Shaping a minibinder for a Brassicaceae pectinesterase

A lone phenylalanine stands out among the mostly charged and small side chains of a helical site on this target, a pectinesterase from Brassicaceae, possibly just one domain of it. All structures and binding outcomes here are computed, not measured.

Target sequence: MFVKTACNSTTYPDKCYKSLSTYSTAIKSDPIKLCTTALKLNVKSAKEATSVVAKLLKKSQKSAAGRKSKMVPETLILKDCFEEMEDTVVELKQAITEMKTLRAGDSIAEHITNVRTWVSSALTDEGTCTDGFEEVKVNKETKKTVTKVVQELATTTSNTLALITNLSY

Starting 80-residue binder: MSAEYYEDKALDVIHEVKRNLDTISLEKMEELKEKFDYYLDQMLYEIVKTKPENYEELLEEHFILKLRMEVLFERFIRRQ

Co-folded model of the target and the binder:
């Protein structure tokens, strides 16, 4: 009941519930535990997206090795996206660290604002990765693969942000 | 020491390099790169030696760390 009700306020409620309902016993009715759990799943998804991008980057580097000047467009976009995904992981982990301080009692509103800022930054970095692929010619399968995994990550991050935005104090 | 210990130490180096990328000297960058390479080698050694249950995950983490430093080092070189 608690998890389902909270997920109804997110942009992707079915996805939110499917992922978080497994943890209903640990979450109970604690909104801080709900958001921390969502953040931890978000980090896992970001690490998975990072792995996909990293493998495509290495493949691109190997293909370019025999063509000294031809690695630039696709390899550069993949390098940028790899860095955006690494930043996403860091930002989501910072949000988790900030969530731990909420139970300390001081400046709760400031801490929630910081958490929202970290998660919003992660969402921006995810979008920056996918937008970069729209601006240059890239192998169609590479673009499809990156876009798919990063968009799935972005739906997770969007739901996480919505859950955090519903925190009162 | 465990593979996770060396992973954490390698991450500390990554964060220091990234934090200071715009101002770091070549000498300091080379020093940090040597430290990083040592930690990565020790991480791999521990994975191979102890064969932990999560060894596939640890090998993936090792690959990602190596790539992170490659990308940072290339960015540093281009700024010289």
């Amino acid at each position: 009941m608690f998890v389902k009700t909270a997920c109804n306020s997110t942009t992707y409620p079915d996805k939110c519930y499917k992922s978080l309902s497994t943890y209903s016993t640990a979450i109970k009715s604690d909104p801080i535990k709900l958001c921390t759990t969502a953040l931890k799943l978000n980090v896992k998804s970001a690490k998975e997206a990072t792995s996909v991008v990293a493998k495509l980057l290495k493949k691109s580097q190997k293909s370019a090795a025999g063509r000294k000047s031809k690695m630039v467009p696709e390899t550069l976009i993949l390098k940028d996206c790899f860095e955006e995904m690494e930043d996403t992981v860091v930002e989501l982990k910072q949000a988790i660290t900030e969530m731990k301080t909420l139970r300390a009692g001081d400046s709760i509103a400031e801490h929630i604002t910081n958490v929202r800022t970290w998660v919003s930054s992660a969402l921006t970095d995810e979008g920056t990765c996918t937008d970069g692929f729209e601006e240059v010619k890239v192998n169609k399968e590479t673009k499809k693969t990156v876009t798919k995994v990063v968009q799935e990550l972005a739906t997770t991050t969007s739901n996480t942000l919505a859950l955090i935005t519903n925190l009162s104090y | 020491m465990s593979a996770e210990y060396y992973e954490d130490k390698a991450l500390d180096v990554i964060h220091e390099v990234k934090r200071n990328l715009d101002t770091i000297s070549l000498e300091k960058m080379e020093e940090l790169k040597e430290k990083f390479d040592y930690y990565l080698d020790q991480m791999l050694y521990e994975i191979v030696k102890t064969k932990p249950e999560n060894y596939e995950e640890l090998l993936e983490e090792h690959f990602i760390l190596k790539l992170r430093m490659e990308v940072l080092f290339e960015r540093f070189i281009r700024r010289q």

That phenylalanine is the target's Phe82, and the binder's third helix lies across it. Mutated residues always belong to the binder, on helix 3 unless otherwise noted, and their contact partners belong to the target. Each trial alters the working design, the best so far.

Trial 1. Glu60 hydrogen-bonds to Ser51, Arg68 lies against Phe82 and salt-bridges Glu86, and Glu74 pairs with Lys79. Is there any binding benefit from Glu60 to Lys, Arg68 to Gly and Glu74 to Gln?

Result: None; they are a predicted liability. No reliable pose emerges. Lost charge pairs and a helix-loosening glycine may both contribute.

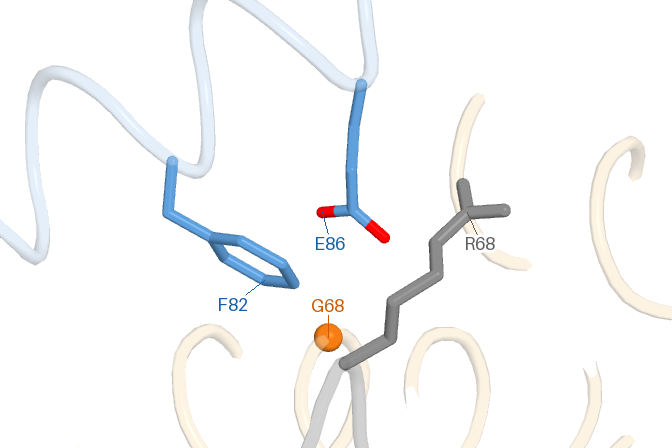
Arg68 to Gly near target Phe82 and Glu86, with old side chains gray, new ones orange and target residues blue in all close-ups. Dashes in these pictures mark polar contacts in a single prediction; only those that persist from model to model count as bonds in the text.

Trial 2. Lys18 on helix 1 pairs with Asp87, while Leu67 nestles among Ala54, Leu57, Lys58 and Phe82. Would Lys18 to Leu with Leu67 to Asn be preferred for engaging the target?

Result: No, the working design is predicted to bind better. The variant's placement is uncertain. Leucine cannot form a salt bridge, and polar asparagine probably suits the greasy patch poorly.

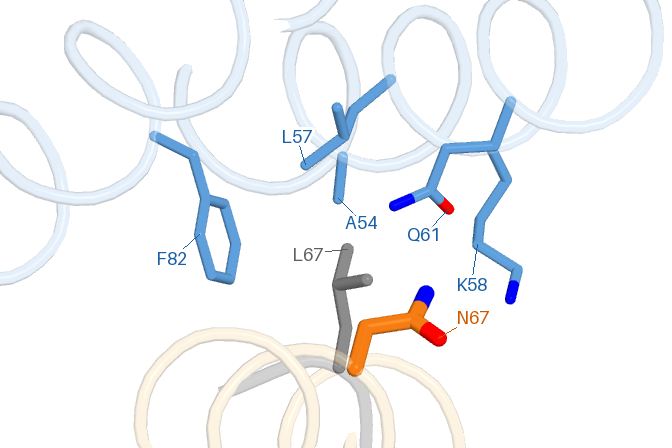
Leu67 to Asn, overlaid on the earlier pose, by target Ala54, Leu57 and Phe82.

Trial 3. Glu60 bonds to Ser51, and Ile64 touches Thr50 and Phe82. With Glu60 to Asp and Ile64 to Val, would the binder hold more firmly?

Result: No, about as firmly in the prediction, so neither is kept. Asp60 pairs with Lys55, and Val64 touches Thr50, Ser51 and Phe82. Both mutations preserve side-chain character, which likely explains the tie.

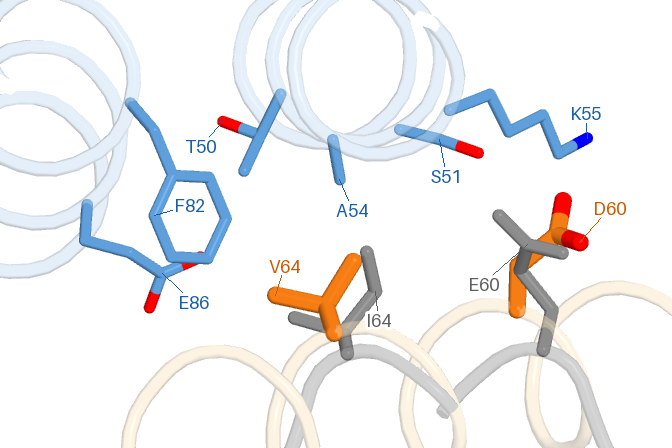
Ile64 to Val and Glu60 to Asp, with target Thr50, Ser51, Lys55 and Phe82.

Trial 4. Ile64 and Val71 flank target Phe82, also touching Thr50 and Glu83 respectively. Does binding benefit from Ile64 to Lys and Val71 to His?

Result: No, it is predicted to suffer. The binder finds no dependable position, perhaps because charged and polar groups replace hydrocarbon around the ring.

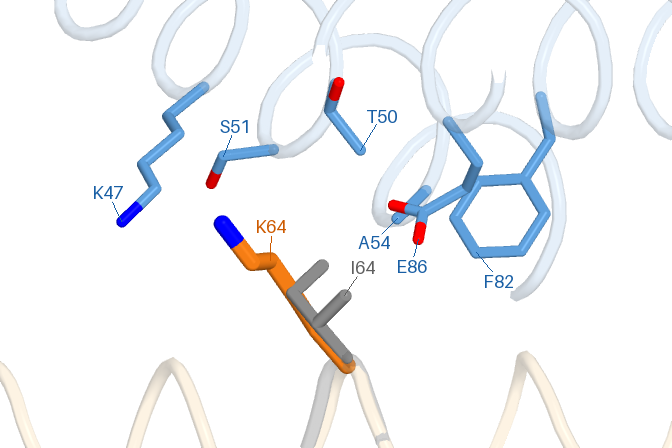
Ile64 to Lys, overlaid on the earlier pose, near target Thr50 and Phe82.

Trial 5. Leu67 covers the patch between Ala54 and Phe82, and Arg68 contacts Phe82 and Glu86. Would Leu67 to Arg with Arg68 to Lys be preferred?

Result: No; neither design is predicted to bind better, and the working design stays. The pose changes, however: Arg67 hydrogen-bonds to the Gly132 backbone, and Lys68 pairs with Asp80, Glu83 and Glu84. This acidic surface plausibly compensates for leaving the nonpolar patch.

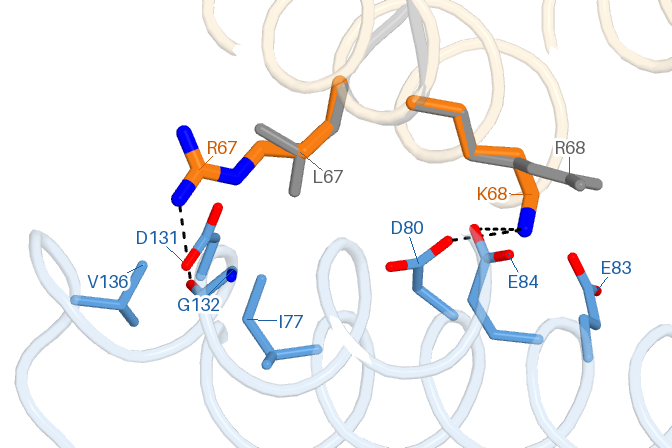
Leu67 to Arg and Arg68 to Lys near target Asp80, Glu83, Glu84 and Gly132, with the old binder overlaid on the new pose.

Trial 6. Ile64 rests on Thr50 and Phe82, and Glu74 pairs with Lys79. Would Ile64 to Thr and Glu74 to Gln tighten the hold?

Result: No, the modelled hold is looser, with no settled pose. Threonine resembles the tolerated valine in shape, so its hydroxyl, or the charge lost at 74, may be responsible.

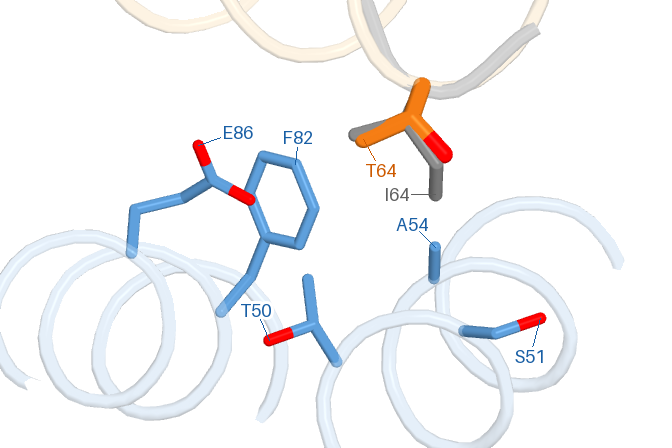
Ile64 to Thr, overlaid on the earlier pose, beside target Thr50 and Phe82.

Trial 7. Glu74 salt-bridges Lys79, while Arg75 pairs with Asp80 and Glu83. Is anything gained from Glu74 to Gln and Arg75 to Asn?

Result: No, this is a predicted setback. The bound arrangement is unclear, possibly because neutral amides cannot replace the complementary charges that align this end of the helix.

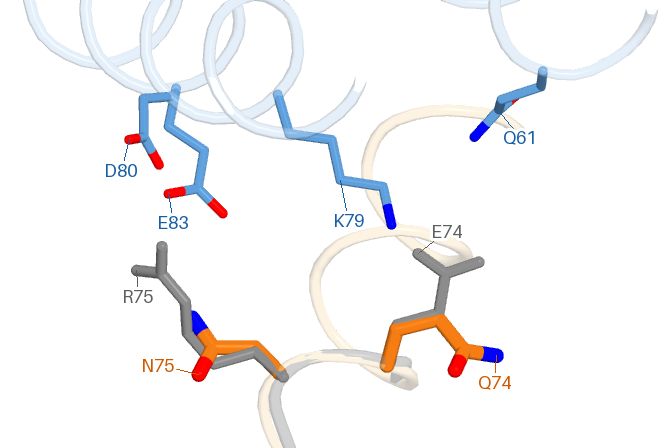
Arg75 to Asn and Glu74 to Gln, overlaid on the earlier pose, facing target Lys79, Asp80 and Glu83.

Trial 8. Glu60 bonds to Ser51, and Phe63 leans on Ala54 and Lys58. Would Glu60 to Asn with Phe63 to Arg engage the target better?

Result: No, the prediction favors the working design, still the starting sequence. No trustworthy pose appears. Arginine removes aromatic packing and may be repelled by target Lys55 and Lys58.

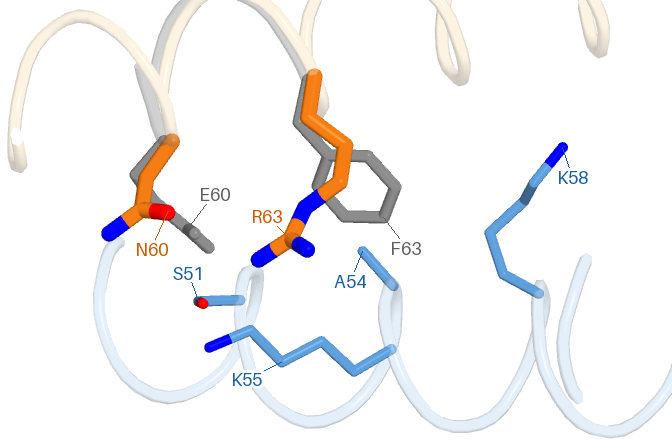
Glu60 to Asn and Phe63 to Arg, overlaid on the earlier pose, by target Ser51, Ala54, Lys55 and Lys58.

Trial 9. Leu67 touches Ala54, Leu57, Lys58 and Phe82, while Arg68 meets Phe82 and salt-bridges Glu86. With Leu67 to Val and Arg68 to His, would the binder hold more firmly?

Result: Yes, far more firmly by prediction, and both mutations are kept. Val67 retains the patch except Leu57, and His68 lies against Phe82 and Glu86 without the salt bridge. Binder Glu60 and Ile64 now press on Ser51. Shorter side chains may seat the helix better, though neither mutation can be credited alone.

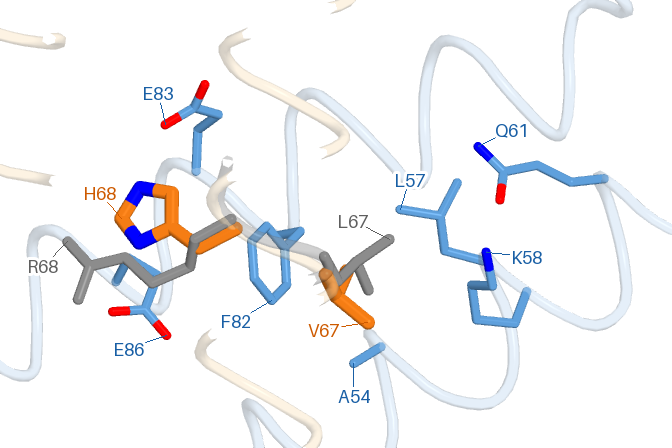
Leu67 to Val and Arg68 to His, with target Ala54, Lys58, Phe82 and Glu86.

Trial 10. Ile64 touches Thr50, Ser51 and Phe82, and Val67 touches Ala54, Lys58 and Phe82. Is there any benefit from Ile64 to Lys and Val67 to Met?

Result: None; they are a large predicted liability, leaving no credible pose. As in trial 4, burying lysine is a likely cost, although methionine may contribute.

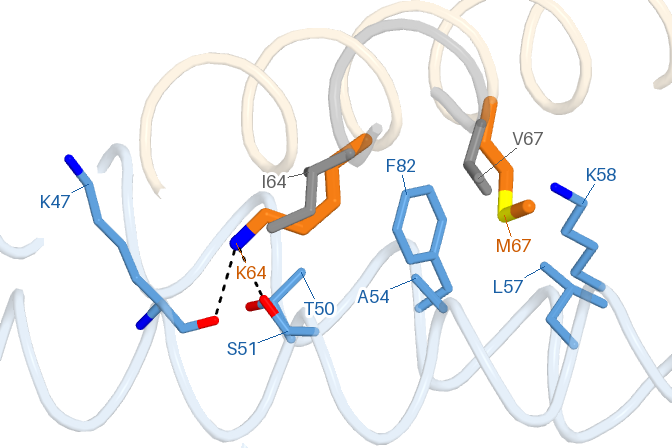
Ile64 to Lys and Val67 to Met, near target Ser51, Ala54 and Phe82.

Trial 11. Lys18 now pairs with Glu83 and Asp87, and His68 rests on Phe82 and Glu86. Would Lys18 to Asn with His68 to Tyr be preferred?

Result: No, the working design is expected to bind far better. The variant cannot be placed reliably. Its larger ring may crowd the interface while helix 1 loses a charged anchor.

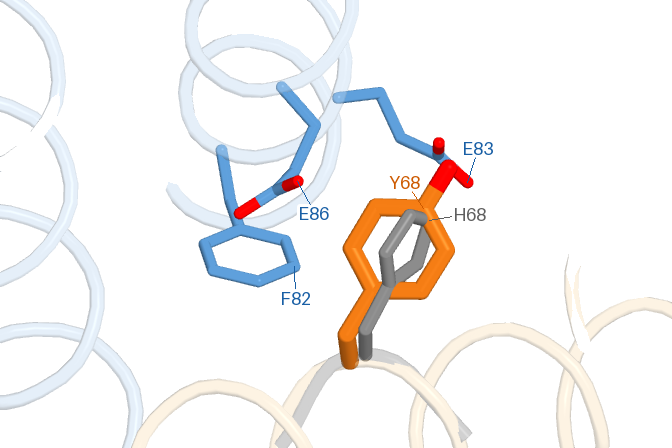
His68 to Tyr, overlaid on the earlier pose, beside target Phe82, Glu83 and Glu86.

Trial 12. Lys18 pairs with Glu83 and Asp87, whereas Arg78 sits near the like-charged Lys79. Would Lys18 to Gln and Arg78 to Val give a firmer hold?

Result: No, a weaker one is predicted. Neither new residue keeps a steady contact, though binder His68 gains a hydrogen bond to Glu86 and Val71 reaches Lys79. Losing lysine's salt bridges probably outweighs any relief from repulsion.

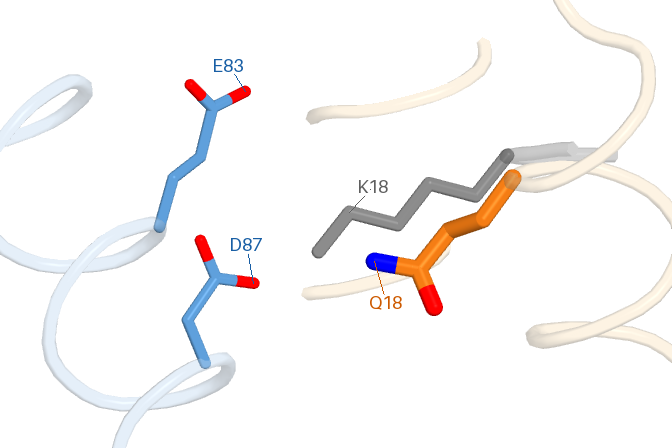
Lys18 to Gln, opposite target Glu83 and Asp87.

Trial 13. Leu11 on helix 1 has no stable partner, and Ile64 touches Thr50, Ser51 and Phe82. Does binding benefit from Leu11 to Glu and Ile64 to Val?

Result: Yes, there is a predicted benefit, and both carry forward. Glu11 salt-bridges Lys93, Val64 keeps Ser51 and Phe82, and binder Glu60 stops pressing on Ser51. Since valine was part of a tie in trial 3, the new charge pair is the likelier cause.

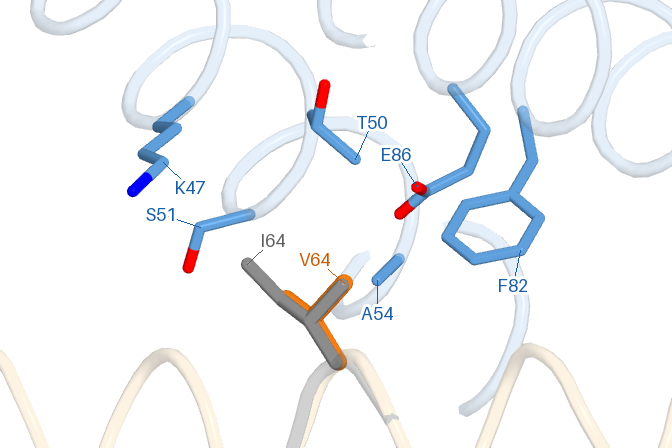
Ile64 to Val, with target Thr50, Ser51 and Phe82.

Trial 14. His15 on helix 1 grazes Val90, Leu72 lacks a regular partner, and Arg75 pairs with Glu83. Would His15 to Gln, Leu72 to Lys and Arg75 to Lys be preferred?

Result: Yes, the variant is predicted to bind better and becomes the working design. Gln15 hydrogen-bonds to Glu86, Lys72 salt-bridges it, and Lys75 retains Glu83. Binder Glu7 replaces Glu61 in pairing with Lys47, and Val71 reaches Lys79. Better polar partners for Glu86 may explain the joint gain.

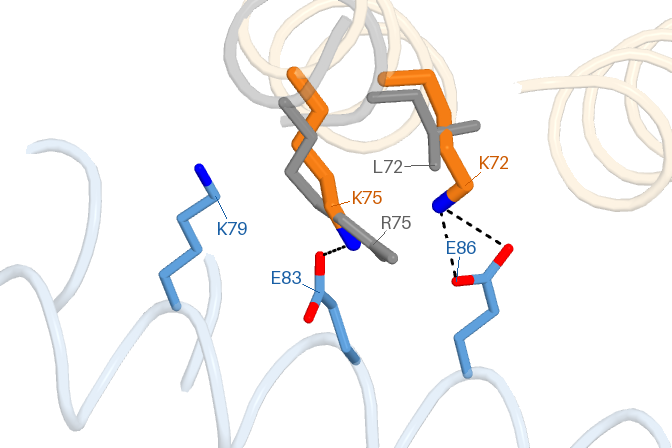
Arg75 to Lys and Leu72 to Lys, facing target Lys79, Glu83 and Glu86.

Trial 15. On helix 1, Ile14 brushes Glu86 and Lys18 pairs with Asp87. With Ile14 to Lys and Lys18 to Arg, would the binder hold more firmly?

Result: No, less firmly, as modelled. Lys14 pairs with Glu86, and Arg18 keeps Asp87 while touching Val90. Yet binder Glu11 loses its bridge to Lys93, Gln15 loses its bond to Glu86, and target Lys47 switches back from Glu7 to Glu61. The local gains seem to unsettle the rest of helix 1.

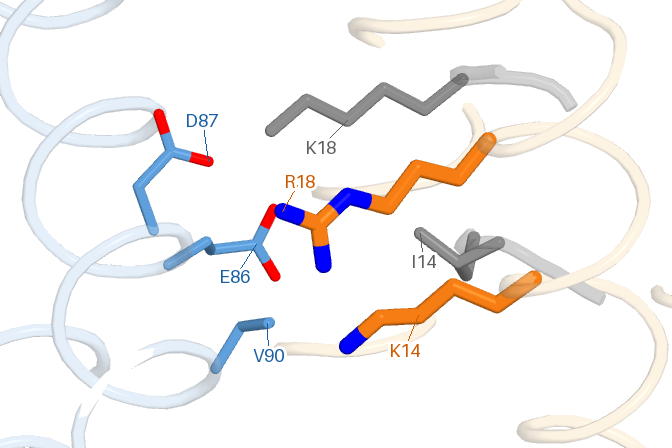
Lys18 to Arg and Ile14 to Lys, by target Glu86, Asp87 and Val90.

Trial 16. Leu40 on helix 2 makes no lasting contact, Glu61 touches Lys47, and Val67 meets Ala54, Lys58 and Phe82. Is there any benefit from Leu40 to Met, Glu61 to Asp and Val67 to Leu?

Result: Neither benefit nor harm is predicted, so none is kept. Met40 stays unengaged, Asp61 salt-bridges Lys47, and Leu67 trades Lys58 for Leu57. Position 67 apparently accepts either residue, hinting that histidine matters more in trial 9.

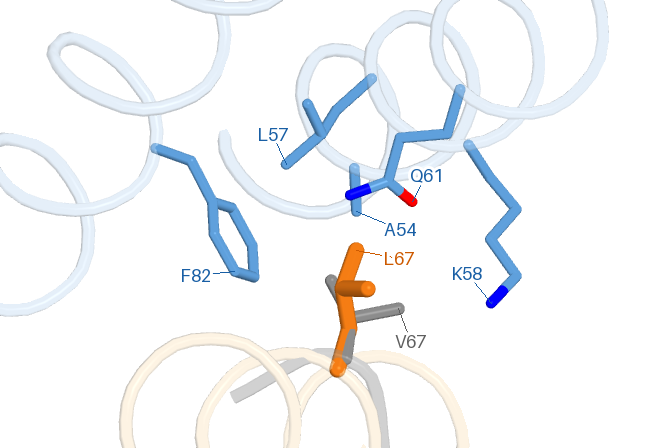
Val67 to Leu, among target Ala54, Leu57, Lys58 and Phe82.

Trial 17. Val64 touches Ser51 and Phe82, and Lys72 pairs with Glu86. Would Val64 to Met with Lys72 to Tyr be preferred?

Result: No, the working design has far better predicted binding. The variant's pose is unresolved. Methionine may be too long for its space, and tyrosine gives up the charge facing Glu86.

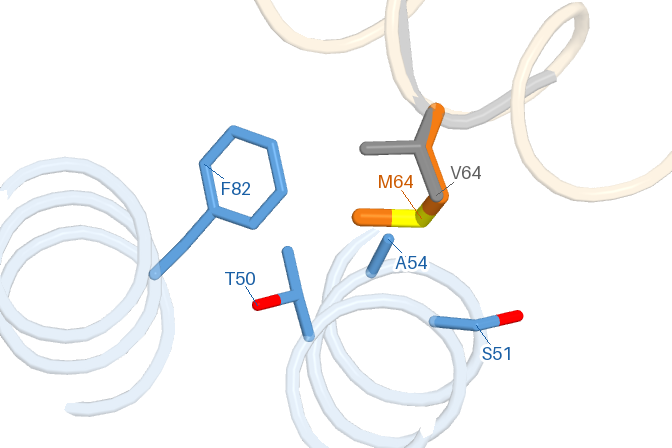
Val64 to Met, overlaid on the earlier pose, near target Ser51 and Phe82.

Trial 18. Glu70 salt-bridges Lys58, and Glu74 does the same with Lys79. Would Glu70 to Lys and Glu74 to Trp strengthen the hold?

Result: No, the computed hold is far weaker, without a convincing pose. Both target lysines lose acidic partners, and repulsion at 70 or bulk at 74 probably adds to the cost.

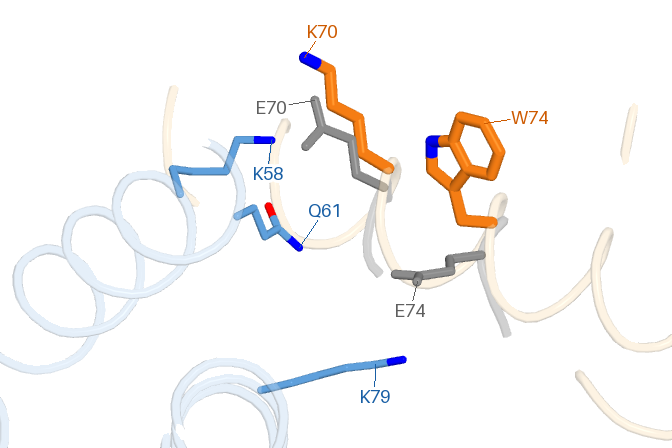
Glu74 to Trp and Glu70 to Lys, overlaid on the earlier pose, by target Lys58, Gln61 and Lys79.

The best design combines the mutations of trials 9, 13 and 14. Its interface is confidently modelled, and it is predicted to bind far better than the start.

Final sequence: MSAEYYEDKAEDVIQEVKRNLDTISLEKMEELKEKFDYYLDQMLYEIVKTKPENYEELLEEHFVLKVHMEVKFEKFIRRQ

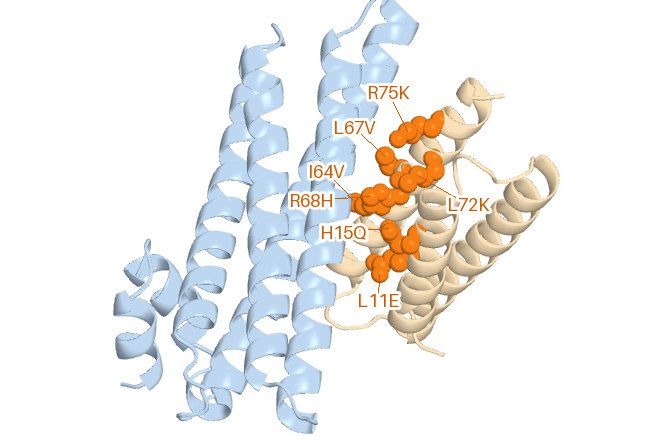
The final complex, with the target pale blue, the binder pale orange and side chains that differ from the start as orange spheres.

The predictions favor a compact core around target Phe82: valine or isoleucine at binder position 64, valine or leucine at 67, histidine at 68 and valine at 71, with Phe63 covering target Ala54 and Lys58.

Around that core, they favor complementary charges. Binder acids at 7, 11, 60, 70 and 74 meet target Lys47, Lys93, Lys55, Lys58 and Lys79 respectively. Binder lysines at 18, 72 and 75 meet Asp87, Glu86 and Glu83, and Gln15 also bonds to Glu86.

Because the mutations come in groups, individual warnings are inferences. The predictions disfavor polar or long side chains at 64, asparagine at 67, glycine or tyrosine at 68, positive charge at 63 or 70, and replacing binder Lys18 or Glu74. They favor an added salt bridge when the surrounding interface largely survives it.